The target is the lysozyme inhibitor LprI-like N-terminal domain-containing protein from Parvibaculum.

Target sequence, possibly a single domain: MGEAEMGRFLTFLPMLLVLAAGPGFSADAGDPAAKAIEGCLASYDAAAMQEKADGAPLKGATSYCTDKFFEACAEGRGWTQSAMNECQGEATGYWMGQVRQRMAAVKALGSPEIDKWLEESAASFEAYRKVRCDRFDMTQGTMYVAIKEGCETDMARERAEDLDDFLGSEPLIAKPE

Starting minibinder: RRKLRFASAADALAAPDDDGAEPVRRRLARDFYFALREGFSPEEVREKARAVIGDFPFLDPAAFDREMDDQLDIRPP

This is the structural model for those sequences.
Amino acid sequence: MGEAEMGRFLTFLPMLLVLAAGPGFSADAGDPAAKAIEGCLASYDAAAMQEKADGAPLKGATSYCTDKFFEACAEGRGWTQSAMNECQGEATGYWMGQVRQRMAAVKALGSPEIDKWLEESAASFEAYRKVRCDRFDMTQGTMYVAIKEGCETDMARERAEDLDDFLGSEPLIAKPE
Amino acid sequence: RRKLRFASAADALAAPDDDGAEPVRRRLARDFYFALREGFSPEEVREKARAVIGDFPFLDPAAFDREMDDQLDIRPP
């Protein structure tokens, strides 16, 4: 009685579980940027990268992996101006998705004081993002459209990292009484 | 600051599917983007790109200069 229904349910359940994969961490089937960046981060070896650099400064893992995605994306699309703009925009979209997910995680802490800080930090982020990145609208060169998109990616990635750092310090944050 | 590096002419022409100007254009687009992101000036990028382009007599220098003007122009609109 239950085995026939259980077997049919189990067959469909694995496909449904894949389609309902957790938000922002494992969307590898539906988001090429997520698949590439998260795959790169999972295999990133900081000690090996520092050894290859031979003492010279090098990018952090998230910056390195984001650039690896962008290069592969642009290479597959012929390095046209539109390809560079689109590929960098996809990297921005990935990191802004991480920002939204991490802001939701901060709100889930349930602290009105932290929520006020989060709102103020979000307003400050948007104001700074415009100042930092919109300056490239003041130049005519077509390459600066792609450079502006790279600036937007940097802002999104750095914001996502800041929120992750905040969440890593969660045990030190006072709970509401 | 890291030293500005561009692909050699031989590297640009090694693409198996295209013996013309397109592999050079693709490589320069990559090099332009990352050089500007790393903080090299448009003048540094132009000078380096011209040195690389000089190795490709089949490329029209005037068309190349117009393309660089279009891509790297820092003047306001």
């Amino acid at each position: 009685m239950g085995e026939a229904e259980m077997g049919r349910f189990l067959t469909f359940l694995p496909m449904l579980l894949v389609l309902a994969a957790g938000p922002g961490f494992s969307a590898d089937a539906g988001d090429p940027a997520a698949k590439a960046i998260e795959g790169c981060l999972a295999s990133y070896d900081a000690a090996a990268m520092q050894e290859k650099a031979d003492g010279a400064p090098l990018k952090g893992a998230t910056s390195y992996c984001t650039d690896k995605f962008f290069e592969a994306c642009a290479e597959g699309r012929g390095w046209t101006q539109s390809a560079m703009n689109e590929c960098q925009g996809e990297a921005t979209g990935y990191w802004m998705g991480q920002v939204r997910q991490r802001m939701a995680a901060v709100k889930a802490l349930g602290s009105p004081e932290i929520d006020k800080w989060l709102e103020e930090s979000a307003a400050s982020f948007e104001a700074y993002r415009k100042v930092r990145c919109d300056r490239f609208d003041m130049t005519q060169g077509t390459m600066y459209v792609a450079i502006k998109e790279g600036c937007e990616t940097d802002m999104a990635r750095e914001r996502a990292e800041d929120l992750d750092d905040f969440l890593g310090s969660e045990p030190l944050i006072a709970k509401p009484e | 600051r890291r030293k500005l590096r561009f692909a050699s002419a031989a590297d640009a022409l090694a693409a198996p599917d295209d013996d013309g100007a397109e592999p050079v254009r693709r490589r320069l687009a990559r090099d332009f983007y990352f050089a500007l992101r790393e903080g090299f000036s448009p003048e540094e990028v132009r000078e380096k790109a011209r040195a690389v382009i000089g190795d490709f007599p089949f490329l029209d220098p005037a068309a190349f200069d117009r393309e660089m003007d279009d891509q790297l122009d820092i003047r306001p609109p």

Every structure and outcome here comes from computed predictions of the interface, with no affinity measured.

## Step 1: Positions 36, 73 and 75

We begin with L36->H + D73->S + R75->L. Binder L36, in helix 2, rests against target M143 and I147. In the binder's tail, D73 and R75 make backbone hydrogen bonds to target Q140, and D73 also to G141.

Predicted affinity decreases sharply, and the binder can no longer be placed reliably. Polar histidine may suit that greasy patch poorly, though we cannot separate the mutations.

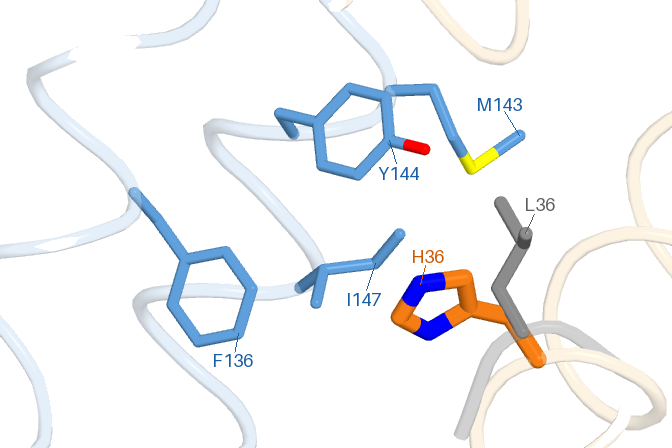
L36->H beside target M143, Y144 and I147, with the old side chain gray, the new one orange and target residues blue. In every panel, a dashed line is a polar contact in that particular model; only those that persist from model to model count as bonds in the text.

## Step 2: Positions 33 and 71

Next comes Y33->E + Q71->K. Binder Y33 nestles among target F70, M143, A146 and I147 and hydrogen-bonds to Q88. Binder Q71 pairs its backbone with target T142 and M143.

The result is a large predicted loss, with no dependable complex to inspect. Putting a charge into the tyrosine's mostly nonpolar site is a likely cost.

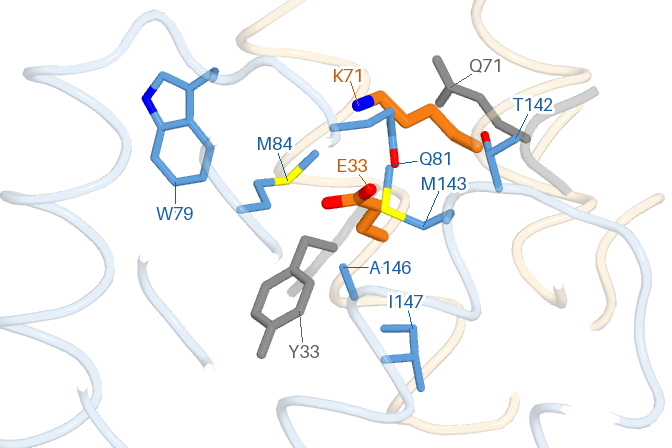
Y33->E + Q71->K overlaid on the earlier pose, with target T142, M143, A146 and I147.

## Step 3: Helix 1

What about S8->D + A14->N? Neither binder residue has a lasting contact with the target.

The modelled interface deteriorates. Both new residues stay clear of the target, and binder L72 even gains a contact with target M143, so the contacts do not explain this result.

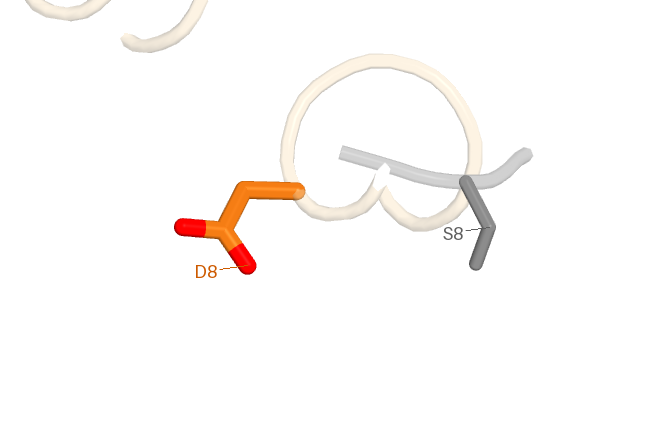
S8->D, with the old binder overlaid on the new pose and no target residue close enough to draw.

## Step 4: Positions 26, 34 and 76

Now take R26->A + F34->Y + P76->Y. Binder R26 lies against target G78 and W79, and binder F34 against target D67, F70 and E71. The binder backbone at P76 hydrogen-bonds to target Q140.

This is predicted to weaken binding greatly, leaving the pose uncertain. Alanine probably cannot cover target W79 as arginine does, but either tyrosine could also contribute.

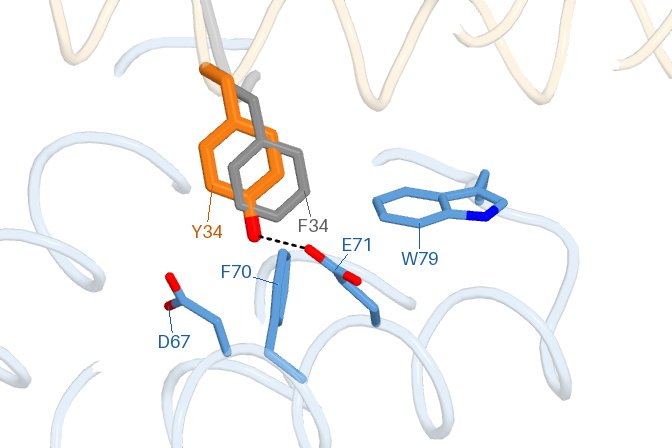
F34->Y with target D67, F70, E71 and W79.

## Step 5: Positions 33, 37 and 75

Consider Y33->A + R37->H + R75->P. Binder Y33 fills the site around target F70, and binder R75 bonds to target Q140's backbone. Binder R37 runs along target I147 and G150 to a salt bridge with D154.

The combination is predicted to be severely damaging, and no clear binding mode emerges. Plausibly each mutation removes something: an aromatic ring, a long charged side chain, a backbone NH.

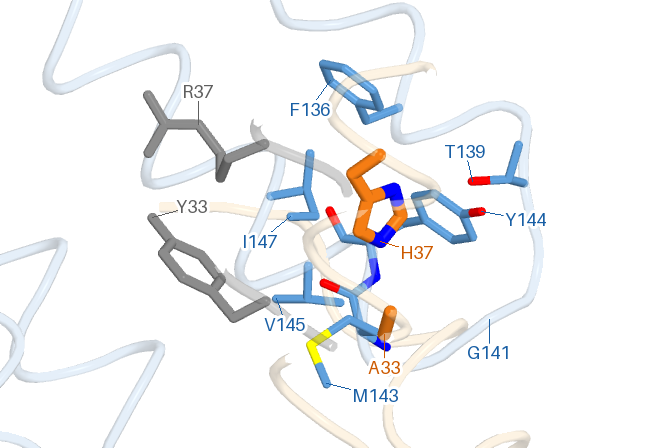
Y33->A + R37->H overlaid on the earlier pose, with target M143, Y144 and I147.

## Step 6: Positions 36, 72 and 73

Here we have L36->D + L72->R + D73->L. Binder L36 touches target M143 and I147, binder L72 only grazes target G141 and Y144, and binder D73 pairs with the target backbone at Q140 and G141.

We get a steep predicted loss and no trustworthy pose. As with histidine, I suspect a polar residue at position 36 mismatches its hydrophobic neighbours.

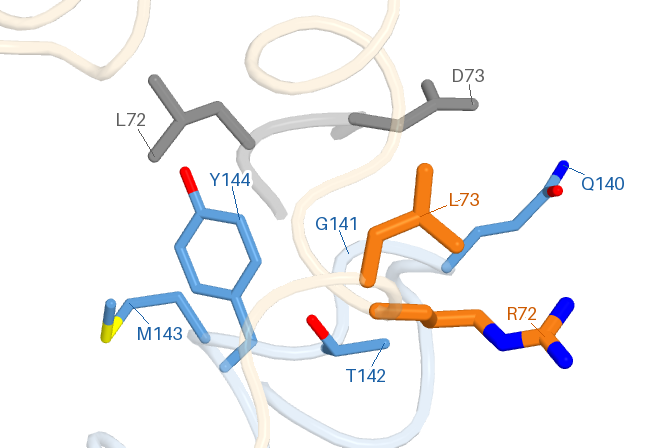
L72->R + D73->L overlaid on the earlier pose, with target Q140 through Y144.

## Step 7: Positions 26, 30 and 77

The mutations are R26->I + R30->W + P77->V. Both binder arginines lean on target W79, and R30 forms a salt bridge with target E71. Binder P77 meets target M138 and Q140.

Predicted affinity decreases markedly, and the binder's placement is unresolved. Tryptophan cannot keep the salt bridge, which may be part of the reason.

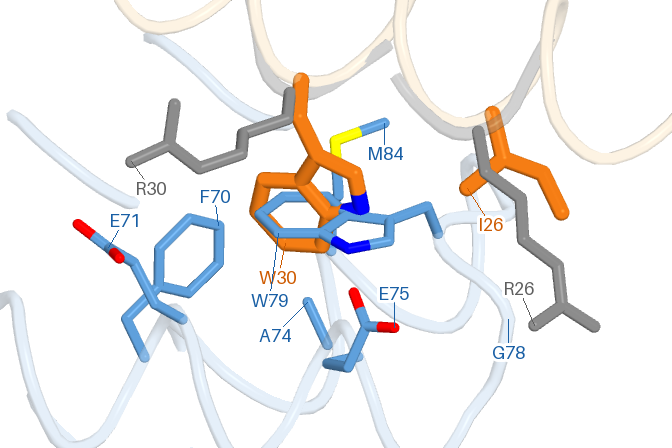
R26->I + R30->W overlaid on the earlier pose, with target E71, G78 and W79.

## Step 8: Positions 71, 74 and 77

Toward the C-terminus, we try Q71->F + I74->E + P77->E. These binder residues contact, respectively, target T142 and M143, target Y144, and target M138 and Q140.

This is predicted to weaken binding, though less drastically than the previous step. No reliable pose remains, so we can only infer that glutamates substitute poorly for nonpolar packing.

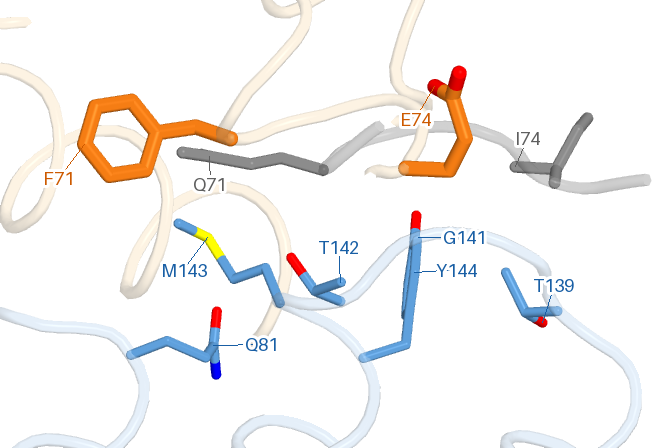
Q71->F + I74->E with target T142, M143 and Y144.

## Step 9: Three arginines

Next is R25->Y + R26->L + R30->M. Binder R25 hydrogen-bonds to the backbone of target G78 and W79, binder R26 rests on that pair, and binder R30 engages target E71 and W79.

The modelled interface deteriorates badly, with no convincing docked arrangement. Removing this much positive charge near an acidic target surface is a plausible cause. The starting design remains the current lead.

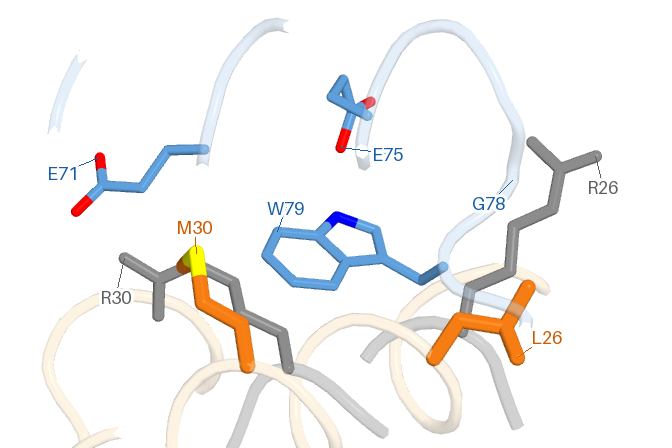
R26->L + R30->M with target E71, E75, G78 and W79.

## Step 10: Positions 5, 34 and 42

Now take R5->E + F34->W + P42->A. Binder R5 has no stable target contact, binder F34 sits on target D67, F70 and E71, and binder P42 just brushes target Y144.

Predicted affinity increases, and this becomes the current lead. Binder W34 keeps the packing and adds a hydrogen bond to target E71, while binder R37 gains one to target G150's backbone. Tryptophan's ring NH, which phenylalanine lacks, offers an explanation, although the mutation is never tested alone.

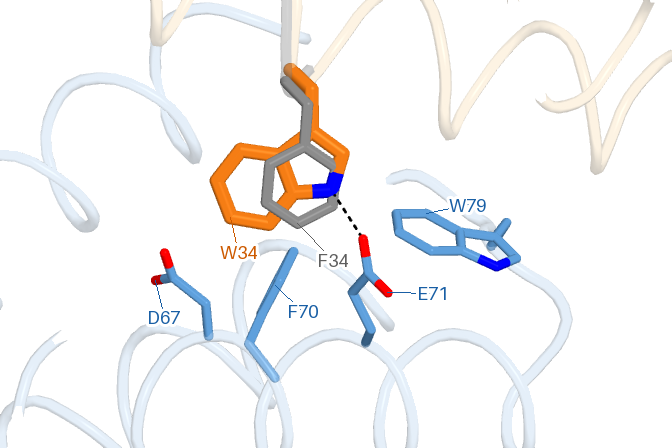
F34->W with target D67, F70, E71 and W79.

## Step 11: Positions 30 and 32

Consider R30->K + F32->I. Binder R30 pairs with target E71 and lies on W79, while binder F32 touches target M143.

The pair is predicted to be advantageous, so we carry both forward. Lysine keeps the salt bridge and packing, and isoleucine still reaches target M143. Conserved chemistry would account for tolerance, but these contacts leave the gain unexplained.

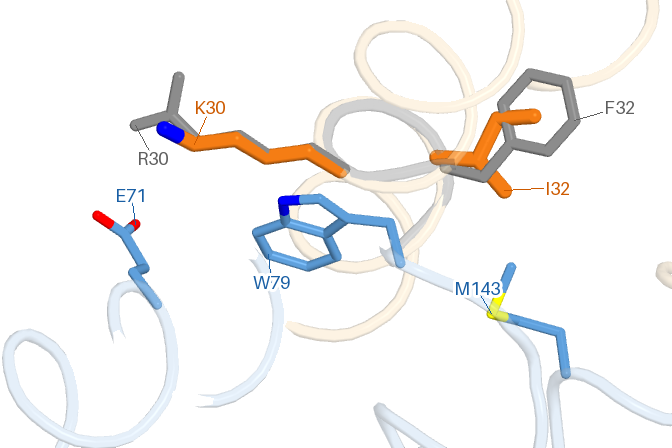
R30->K + F32->I with target E71, W79 and M143.

## Step 12: Positions 26, 32 and 42

What about R26->K + I32->L + A42->L? Binder R26 covers target G78 and W79, binder I32 meets target M143, and binder A42 skims target Y144.

The predicted loss is large. Binder K26 gains a salt bridge to target E75 but leaves W79. Binder L32 keeps target M143, and binder L42 presses against target Y144. Elsewhere, binder Y33 trades target M143 for W79, and binder D70 and Q71 lose their backbone bonds to target T142. Perhaps the added bulk at 42, or the new salt bridge, shifts the binder.

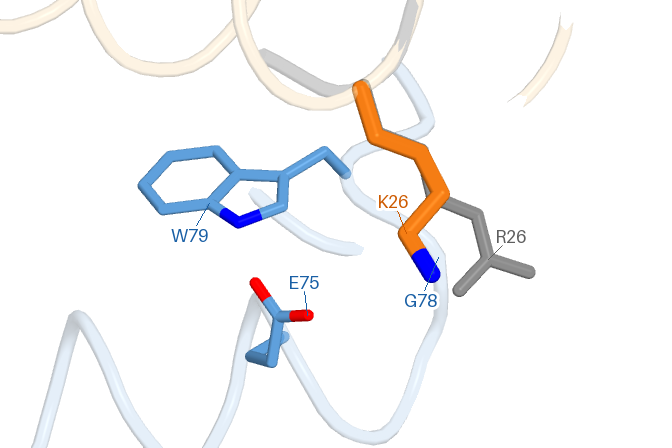
R26->K with target E75, G78 and W79.

## Step 13: Positions 33 and 74

We turn to Y33->K + I74->V. In the current lead, Y33 contacts target F70, M84, Q88, M143, A146 and I147, and binder I74 rests on target Y144.

Predicted affinity decreases steeply, and no credible pose is found. Like glutamate and alanine, lysine lacks the ring that this site appears to favor.

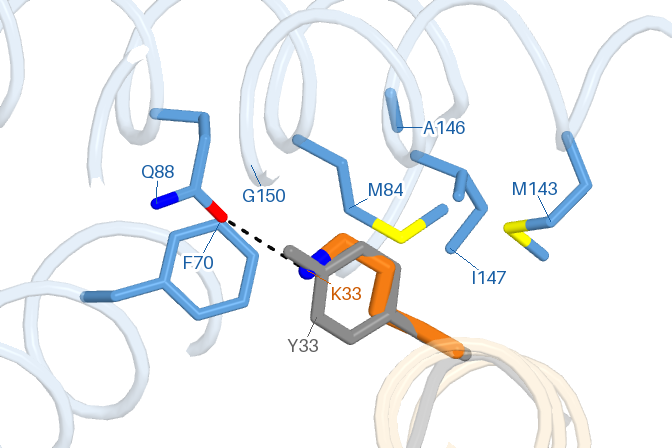
Y33->K with target F70, M84, Q88, M143 and I147.

## Step 14: Positions 17, 27 and 74

Here we have D17->T + R27->A + I74->V. Of these binder residues, only I74 consistently touches the target, at Y144.

The modelled interface improves, and all three mutations join the current lead. Valine keeps that contact, while T17 and A27 add none, so the cause is unclear. Valine's presence here does suggest that Y33->K drove the previous loss.

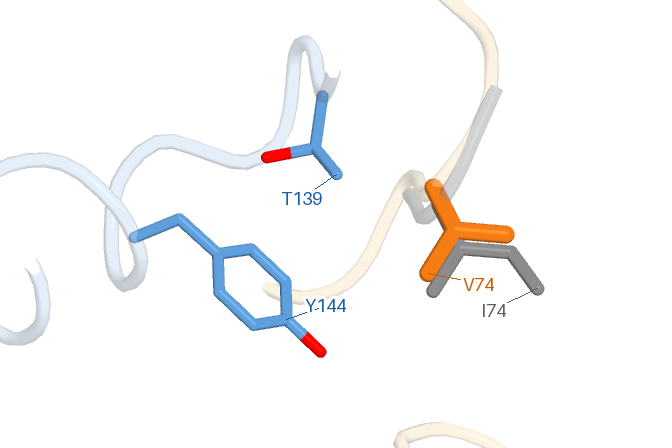
I74->V with target T139 and Y144.

## Step 15: Positions 30, 65 and 75

Now try K30->R + D65->T + R75->P. Binder K30 engages target E71 and W79, binder D65 has no regular target partner, and binder R75 bonds to target Q140's backbone.

This is predicted to be damaging, so the current lead stands. Binder R30 keeps lysine's contacts, but the tail loosens: P75 loses target Q140, binder D73 loses its backbone bonds to target Q140 and G141, and binder V74 leaves target Y144. Proline, rigid and lacking a backbone NH, is the likeliest cause.

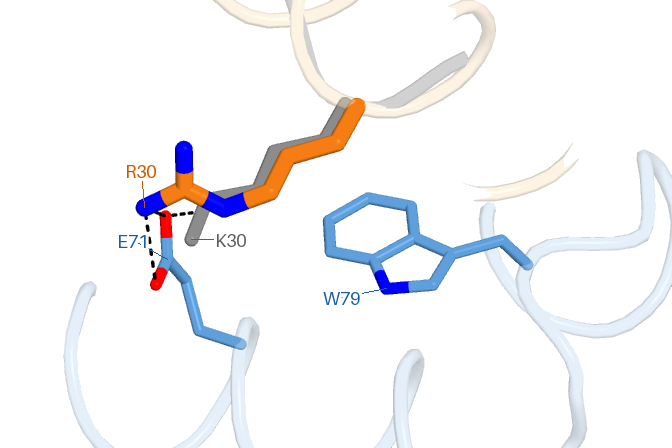
K30->R with target E71 and W79.

## What the predictions favor

The best design comes from step 14, a large predicted gain over the start. It carries R5->E + D17->T + R27->A + R30->K + F32->I + F34->W + P42->A + I74->V.

Final sequence: RRKLEFASAADALAAPTDDGAEPVRRALAKDIYWALREGFSAEEVREKARAVIGDFPFLDPAAFDREMDDQLDVRPP

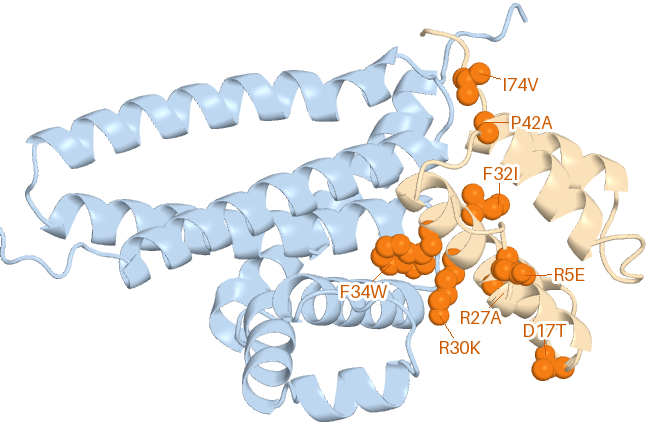
The final complex, with the target pale blue, the binder pale orange and side chains that differ from the start as orange spheres.

So what does this target want? On binder helix 2, the predictions favor tyrosine at 33, packed among hydrophobic residues and bonded to target Q88. They favor nonpolar side chains at binder 32 and 36 against target M143, and tryptophan at binder 34 beside target F70 and E71. Around these belong long, positive binder residues: R25 and R26 at target G78 and W79, K30 at target E71, and R37 at target D154.

From binder D70 onward, the backbone supplies hydrogen bonds to the target's Q140 to M143 stretch, while nonpolar V74 and P77 on the binder cover target Y144 and M138.

Because the mutations come in groups, the warnings are inferences. The predictions argue against replacing binder Y33, making position 36 polar, stripping helix 2's target-facing positive charges, or placing glutamate at 74 and 77 or proline at 75. They also suggest that a new side-chain contact is a poor trade if it disturbs the backbone pairing.